# Variants of a nanobody against a response regulator

The target is a response regulator from Frisingicoccus sp., shown as a sequence that may be one domain of it.

Target sequence: MKILHLEDDVFKRKKIERILCSAGADHSVWVKNLEDGIICIEEAQNKSEPYDLIISDMYYPLKDGGRETEAGTMLLSILKDKGIDTPVIICSSARLRIPEAYECLWYSENSNWDRQLESLLRKIQEK

Starting nanobody, the first current lead: QVQLQESGGGLVQSGGSLRLSCAASRNISIFYRMGWYRQAPGNQRELVASIHVLERPKYVDSVKGRFTISRDIAENTVYLQMNSLNPEDTAVYYCKGTTIENFREYDYWGKGTQVTVSS

Every structure and every binding effect described here is computed by models, not measured in an experiment. Residues are numbered sequentially along each chain.

## Leu54Val + Arg104Tyr

Q: Leu54 sits in the binder's CDR2 and Arg104 in its CDR3. Is Leu54Val + Arg104Tyr likely to strengthen binding?

A: No, the prediction is that it weakens it. In the current lead, Leu54 rests against target Leu34, Glu35 and Lys63, while Arg104 only grazes target Thr73. The variant has no reliable modelled pose, so its new contacts are unknown. Valine is smaller than leucine and may fill the Leu34 patch less well, but the two mutations are not separated. The starting design remains the lead.

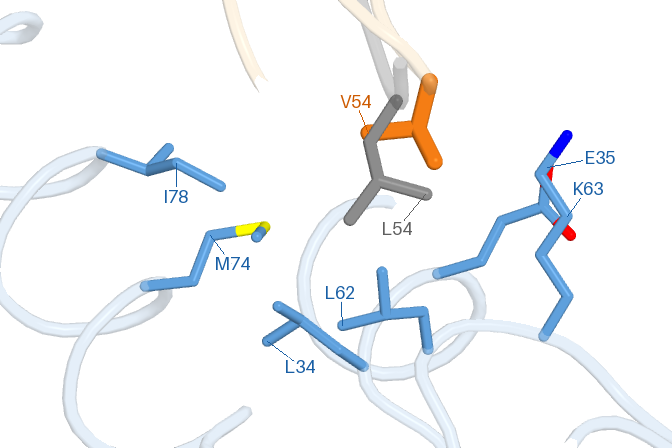
Leu54Val laid onto the earlier design's pose, with the old side chain gray, the new one orange and target residues including Leu34, Glu35 and Lys63 blue. The close-ups each come from a single predicted structure, whose polar contacts are dashed; the text goes by what most predictions agree on, which may be fewer bonds.

## Arg33Asn + His52Tyr

Q: Arg33 is in CDR1 and His52 in CDR2. Tighter or looser binding after Arg33Asn + His52Tyr?

A: Looser, by prediction. Arg33 forms a salt bridge with target Asp81, and His52 lies against target Ile78. Asparagine carries no charge, so the salt bridge cannot survive, which is a likely part of the loss. What Tyr52 does is unclear, because the variant's pose cannot be trusted. The lead is unchanged.

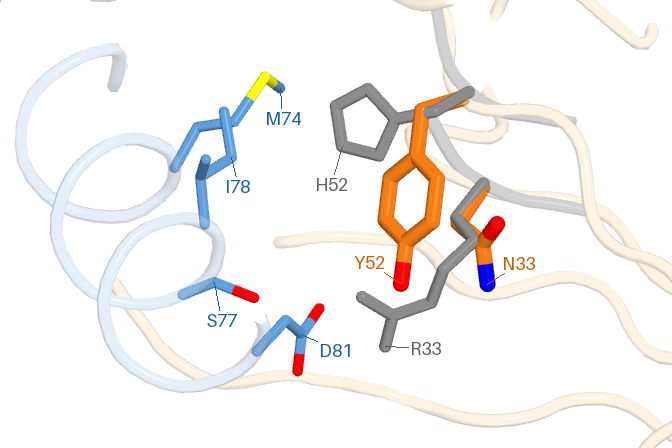
Arg33Asn and His52Tyr laid onto the earlier design's pose, near target Met74, Ser77, Ile78 and Asp81.

## Arg104Val

Q: Rate Arg104Val, a single mutation in CDR3, as a modification to the binder's binding.

A: Harmful, most likely. This is hard to read from the interface: Arg104 makes only slight contact with target Thr73, and the model gives no dependable pose for Val104. The contacts do not explain the predicted loss. Arg104 stays.

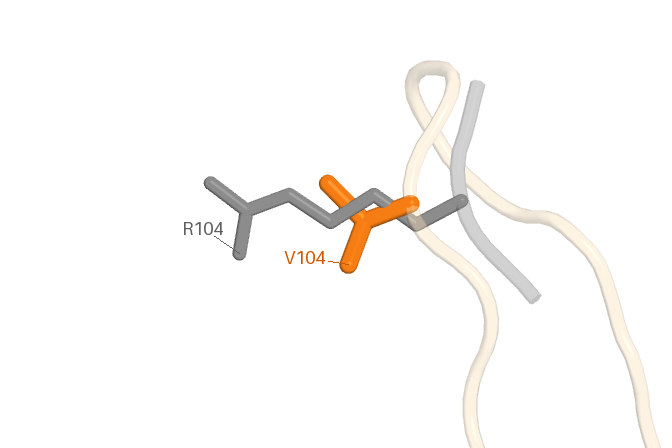
Arg104Val, with no target residue close enough to be drawn.

## Tyr32Leu + Asn102Tyr

Q: Tyr32 is in CDR1 and Asn102 in CDR3. True or false: the Tyr32Leu + Asn102Tyr variant binds the target less tightly than the current lead does.

A: True, it is predicted to bind less tightly. Tyr32 sits against target Met74 and hydrogen-bonds to target Ser77; Asn102 uses its backbone to hydrogen-bond to target Glu70. Leucine has neither an aromatic ring nor a hydroxyl, so the Ser77 bond must go, a plausible contributor. With no clear pose for the variant, the share owed to Tyr102 stays open. Neither mutation is kept.

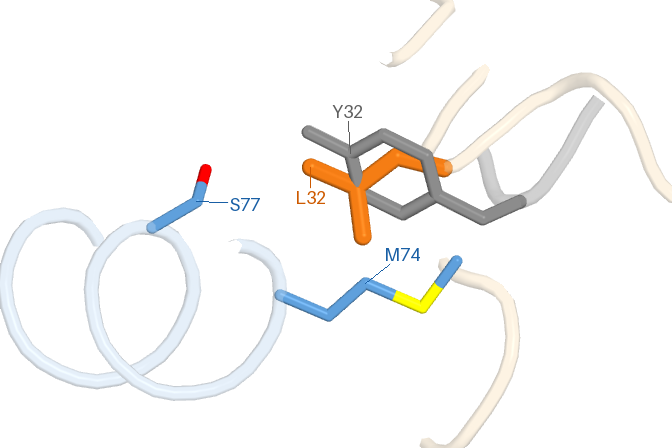
Tyr32Leu beside target Met74 and Ser77.

## Arg33Leu

Q: Would Arg33Leu, a single mutation in CDR1, be a step backward for this binder?

A: Yes, binding is expected to worsen. Arg33 pairs its positive charge with target Asp81. Leucine is uncharged and greasy, so it cannot replace that salt bridge, and this probably accounts for at least some of the loss. The new side chain's own contacts are not resolved with any confidence. Arg33 stays.

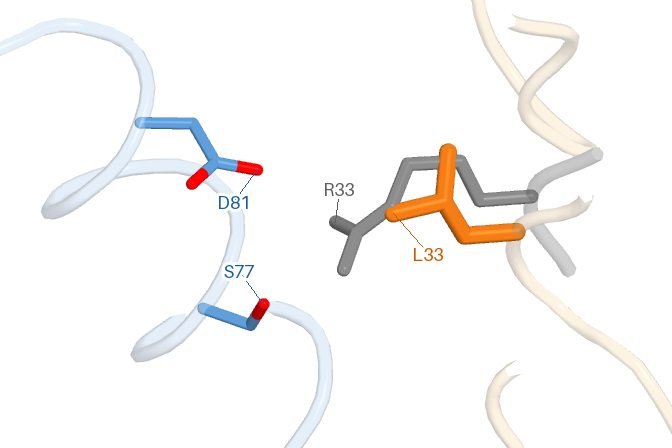
Arg33Leu beside target Ser77 and Asp81.

## Leu54Thr + Glu55Arg

Q: Both residues are neighbors in CDR2. Is Leu54Thr + Glu55Arg likely to strengthen binding?

A: No, it probably weakens it. Leu54 covers target Leu34, Glu35 and Lys63. Glu55 has mixed surroundings: a salt bridge with target Lys82, but also target Glu42, of like charge, close by. Arginine reverses the charge and so gives up the Lys82 pairing, while threonine is smaller and more polar than leucine. Either could hurt, and without a firm pose they cannot be told apart. The lead stands.

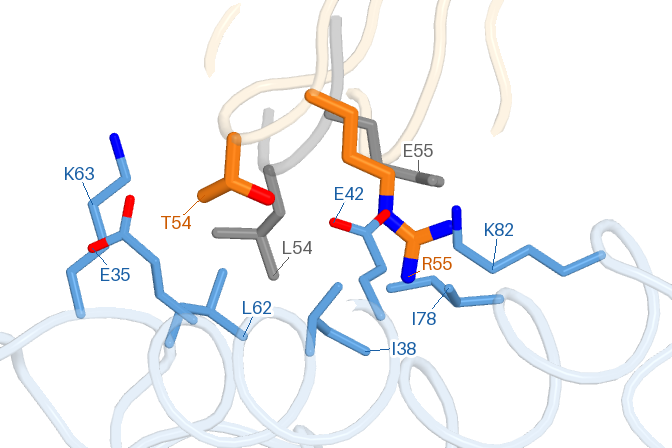
Leu54Thr and Glu55Arg laid onto the earlier design's pose, near target Glu35, Glu42, Lys63 and Lys82.

## Leu54Met + Phe103Tyr

Q: Leu54 is in CDR2 and Phe103 in CDR3. Tighter or looser binding after Leu54Met + Phe103Tyr?

A: Looser, according to the models. Phe103 nestles among target Met58, Tyr59, Glu70, Leu96 and Ile98, and its backbone hydrogen-bonds to Glu70. Leu54 keeps its place on Leu34, Glu35 and Lys63. Both replacements are fairly conservative, and the variant's pose is too uncertain to show which one matters. Both original residues are retained.

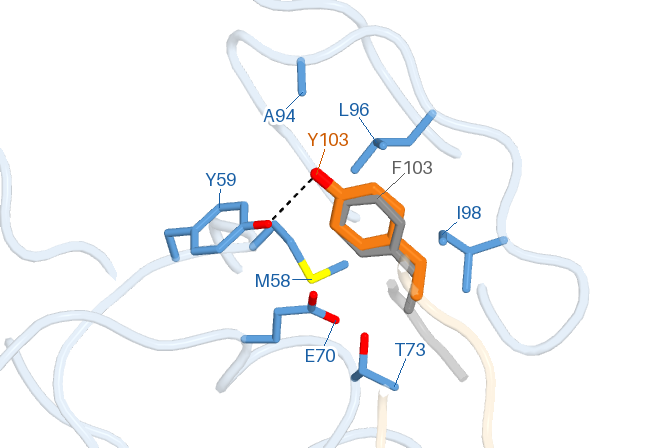
Phe103Tyr among target Met58, Tyr59, Glu70, Leu96 and Ile98.

## Tyr32Gly + Phe103Met

Q: Rate Tyr32Gly + Phe103Met, one mutation in CDR1 and one in CDR3, as a modification to the binder's binding.

A: Harmful, most likely. Glycine has no side chain to meet target Met74 or Ser77, as Tyr32 does. Methionine is still hydrophobic but lacks the aromatic ring that Phe103 places among Met58, Tyr59, Leu96 and Ile98. Both losses are plausible causes; no trustworthy pose exists to weigh them. The lead is unchanged.

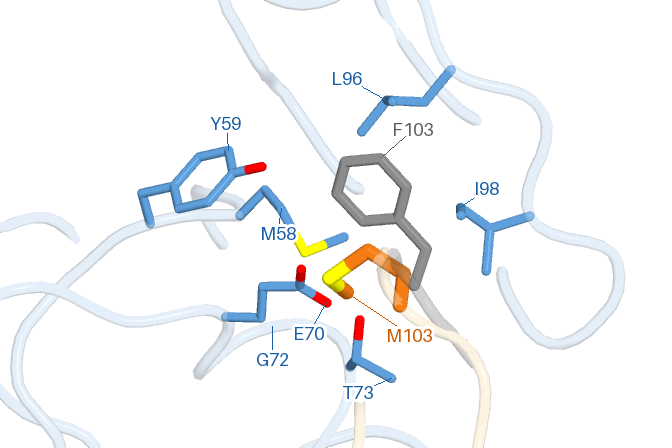
Phe103Met laid onto the earlier design's pose, near target Met58, Tyr59, Glu70, Leu96 and Ile98.

## Tyr32Phe + Phe103Leu

Q: True or false: the Tyr32Phe + Phe103Leu variant binds the target less tightly than the current lead does.

A: True, the predicted binding is less tight. Phe32 keeps the ring of Tyr32 but loses the hydroxyl that can bond to target Ser77. Leu103 stays hydrophobic but gives up the ring in the Met58, Tyr59, Leu96 and Ile98 pocket. The modelled pose is not firm enough to assign blame, so the starting design still leads.

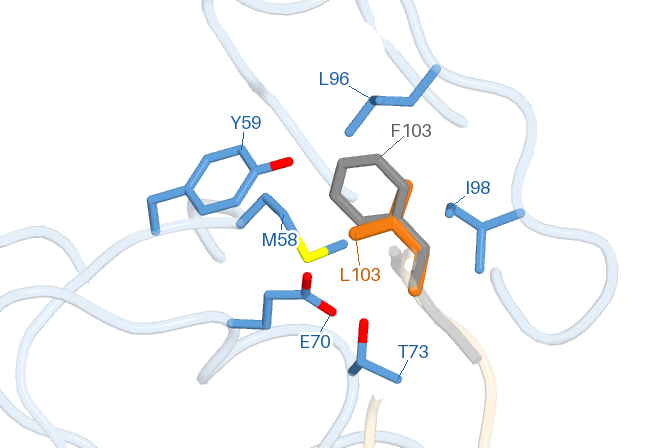
Phe103Leu beside target Met58, Tyr59, Glu70, Leu96 and Ile98.

## Tyr32Phe + Phe103Tyr

Q: Would Tyr32Phe + Phe103Tyr be a step backward for this binder?

A: No, it is predicted to be a large step forward. Phe32 loses the hydrogen bond to target Ser77 but now rests on both Met74 and Ser77. Tyr103 keeps all of Phe103's neighbors and the backbone bond to Glu70, and adds a hydrogen bond to target Tyr59. That polar gain within an aromatic fit probably helps, though the pair's benefit is not divided. Both mutations are carried forward.

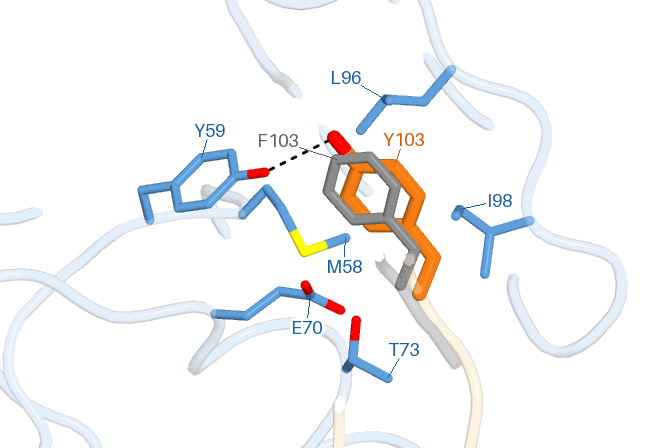
Phe103Tyr beside target Met58, Tyr59, Glu70, Leu96 and Ile98.

## Leu54Ser

Q: Is Leu54Ser, a single mutation in CDR2, likely to strengthen binding?

A: No, it probably weakens it severely. Leu54 lies on target Leu34, Glu35 and Lys63. Serine is small and polar, so it likely forfeits the hydrophobic cover over Leu34. The variant's pose is not dependable, but here the predicted loss belongs to position 54 alone. Leu54 stays.

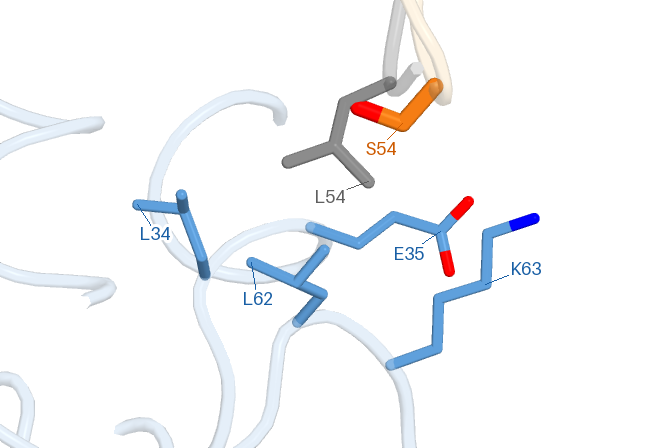
Leu54Ser laid onto the earlier design's pose, near target Leu34, Glu35, Leu62 and Lys63.

## Ile100Pro + Arg104Lys

Q: Both residues are in CDR3. Tighter or looser binding after Ile100Pro + Arg104Lys?

A: Looser, the models suggest. Ile100 touches target Glu70, Thr73 and Met74; Pro100 keeps only the last two. Lys104 makes the same faint contacts with Glu70 and Thr73 as Arg104 did. Elsewhere, Tyr103 loses its contact with target Ile98. The reduced contact fits a weaker interface, but the mutations are tested together. Neither is adopted.

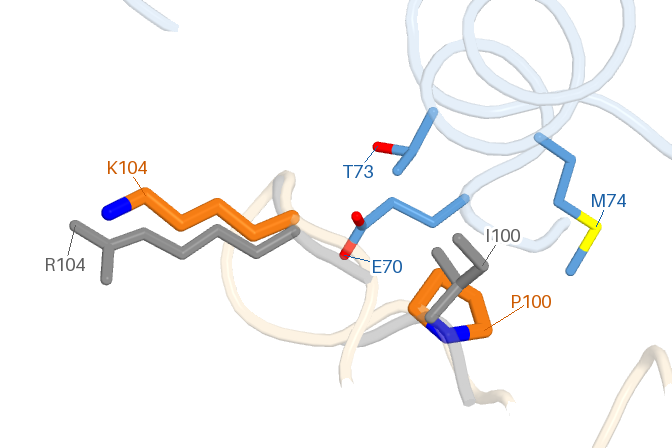
Ile100Pro and Arg104Lys beside target Glu70, Thr73 and Met74.

## His52Tyr + Val53Ile

Q: Rate His52Tyr + Val53Ile, two neighboring CDR2 mutations, as a modification to the binder's binding.

A: Beneficial, most likely. Tyr52 keeps the contact with target Ile78 and adds contact and a hydrogen bond with target Asp81. Ile53, larger than valine, settles against target Leu62, which Val53 only brushes. Both changes plausibly contribute, though neither is isolated. Both join the current lead.

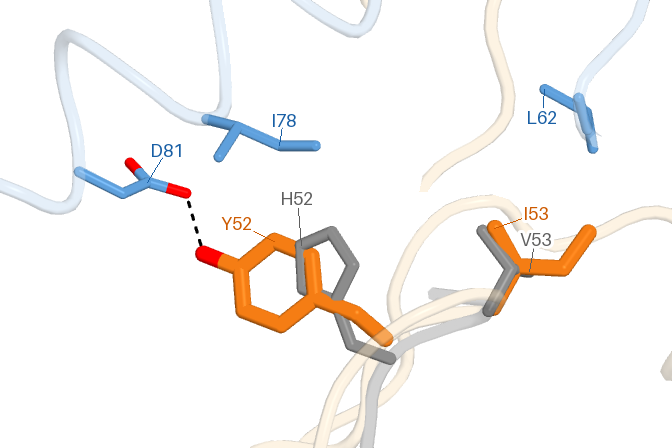
His52Tyr and Val53Ile beside target Leu62, Ile78 and Asp81.

## Tyr103Gln

Q: True or false: the Tyr103Gln variant, mutated only in CDR3, binds the target less tightly than the current lead does.

A: True, it is predicted to bind less tightly. Gln103 still hydrogen-bonds to target Tyr59, gains a side-chain hydrogen bond to Glu70 and keeps the backbone one. Yet of the surfaces Tyr103 covers, only Met58 remains in close contact. Hydrogen bonds alone apparently do not make up for the lost aromatic ring. Tyr103 stays.

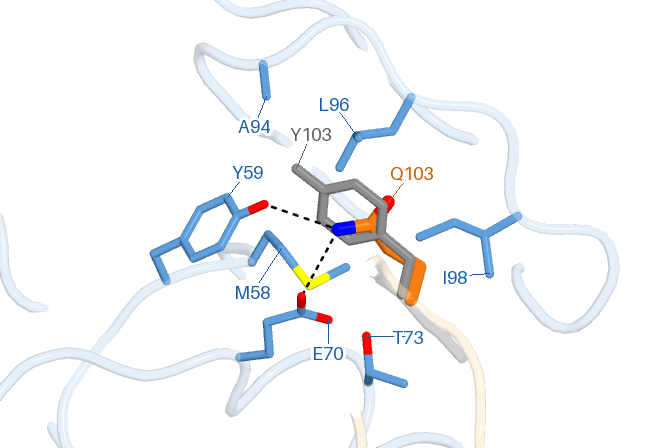
Tyr103Gln beside target Met58, Tyr59, Glu70, Leu96 and Ile98.

## Arg33His + Glu55Gln

Q: Would Arg33His + Glu55Gln, in CDR1 and CDR2, be a step backward for this binder?

A: Yes, binding is predicted to worsen greatly. His33 holds no lasting contact, so the Asp81 salt bridge is gone. Gln55 trades its salt bridge with target Lys82 for a hydrogen bond. Binder Lys58 picks up a salt bridge with Asp81, but Tyr52 loses its contact with Ile78 and its bond to Asp81. Weakened charge pairing is a likely factor; the split between the mutations is unknown. Neither is kept.

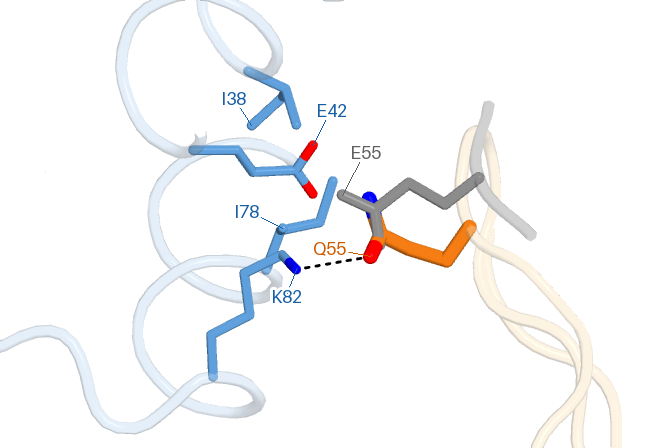
Glu55Gln beside target Ile38, Glu42, Ile78 and Lys82.

## Lys58Arg

Q: Is Lys58Arg, a single mutation in CDR2, likely to strengthen binding?

A: Yes, likely. Lys58 hydrogen-bonds to the backbone of target Asp81; Arg58 instead lies against Asp81, without that bond. Both side chains are positive, which suits an acidic neighbor, and arginine's larger group may simply cover more of it. The contacts only partly explain the predicted gain. Arg58 enters the current lead.

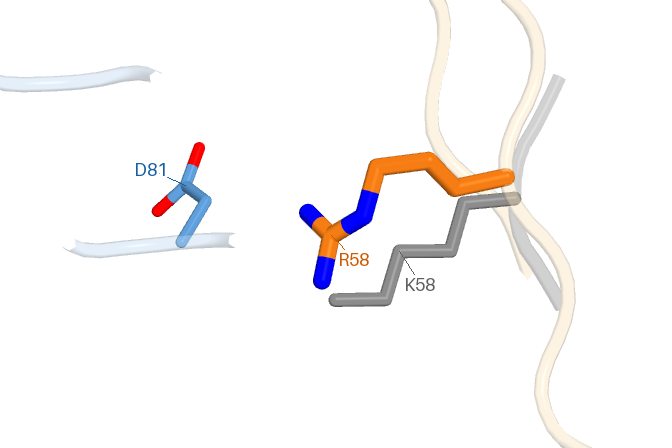
Lys58Arg beside target Asp81.

## Ile28Leu + Glu55Gly

Q: Ile28 is in CDR1 and Glu55 in CDR2. Tighter or looser binding after Ile28Leu + Glu55Gly?

A: Much looser, by prediction. Surprisingly, neither original residue holds a lasting contact with the target in the current lead, and the variant lacks a credible pose. The contacts therefore do not explain the size of the loss, nor which mutation causes it. Ile28 and Glu55 remain.

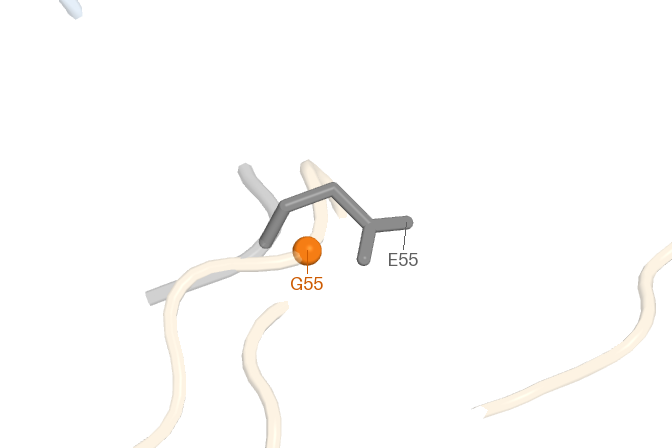
Glu55Gly laid onto the earlier design's pose, with no target residue close enough to be drawn.

## Arg56Gln + Pro57Ile

Q: Rate Arg56Gln + Pro57Ile, two neighboring CDR2 mutations, as a modification to the binder's binding.

A: Neutral, most likely. Arg56 touches target Ile38 and forms a salt bridge with target Glu42; uncharged Gln56 loses that bridge and only skims Ile38. Position 57 has no lasting contact before or after. The contacts suggest a loss that the prediction does not show. The lead keeps Arg56 and Pro57.

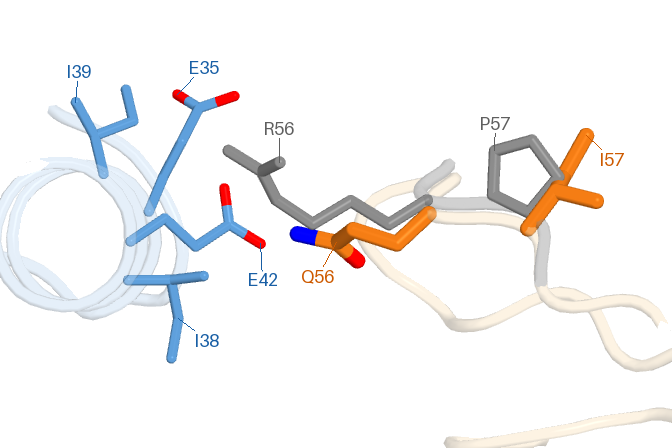
Arg56Gln and Pro57Ile beside target Glu35, Ile38, Ile39 and Glu42.

## The final design

The best design overall carries Tyr32Phe, His52Tyr, Val53Ile, Lys58Arg and Phe103Tyr, and is predicted to bind far better than the start.

Final sequence: QVQLQESGGGLVQSGGSLRLSCAASRNISIFFRMGWYRQAPGNQRELVASIYILERPRYVDSVKGRFTISRDIAENTVYLQMNSLNPEDTAVYYCKGTTIENYREYDYWGKGTQVTVSS

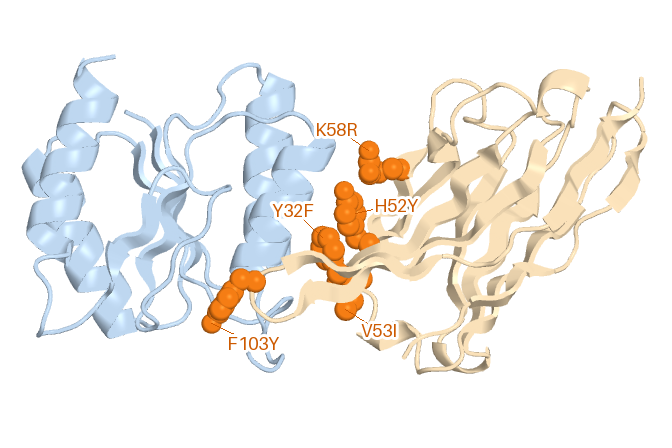
The whole final complex, with the target pale blue, the binder pale orange and the side chains that differ from the start as orange spheres.

## What this target wants from a binder

The predictions favor an aromatic residue at binder position 103, among target Met58, Tyr59, Leu96 and Ile98. Tyrosine is the best supported: glutamine alone is worse, and with Phe32 in place, tyrosine far outdoes leucine. Position 54 favors leucine over target Leu34; serine alone is very costly, and valine, threonine and methionine appear only in weaker pairs.

Around target Asp81, the models favor positive charge: Arg33, whose loss to leucine alone is harmful, and Arg58, which improves on lysine. Tyr52 and Ile53 help as a pair, as does Phe32 alongside Tyr103, so their separate merits are unsettled.

Ile100 and Glu55 are best left alone, though their replacements are tested only in pairs. Arg104 is also worth keeping, for reasons its contacts do not reveal. Positions 56 and 57 look more tolerant. Above all, the predictions advise against shrinking Leu54, removing the ring at 103 or discarding the charge at 33.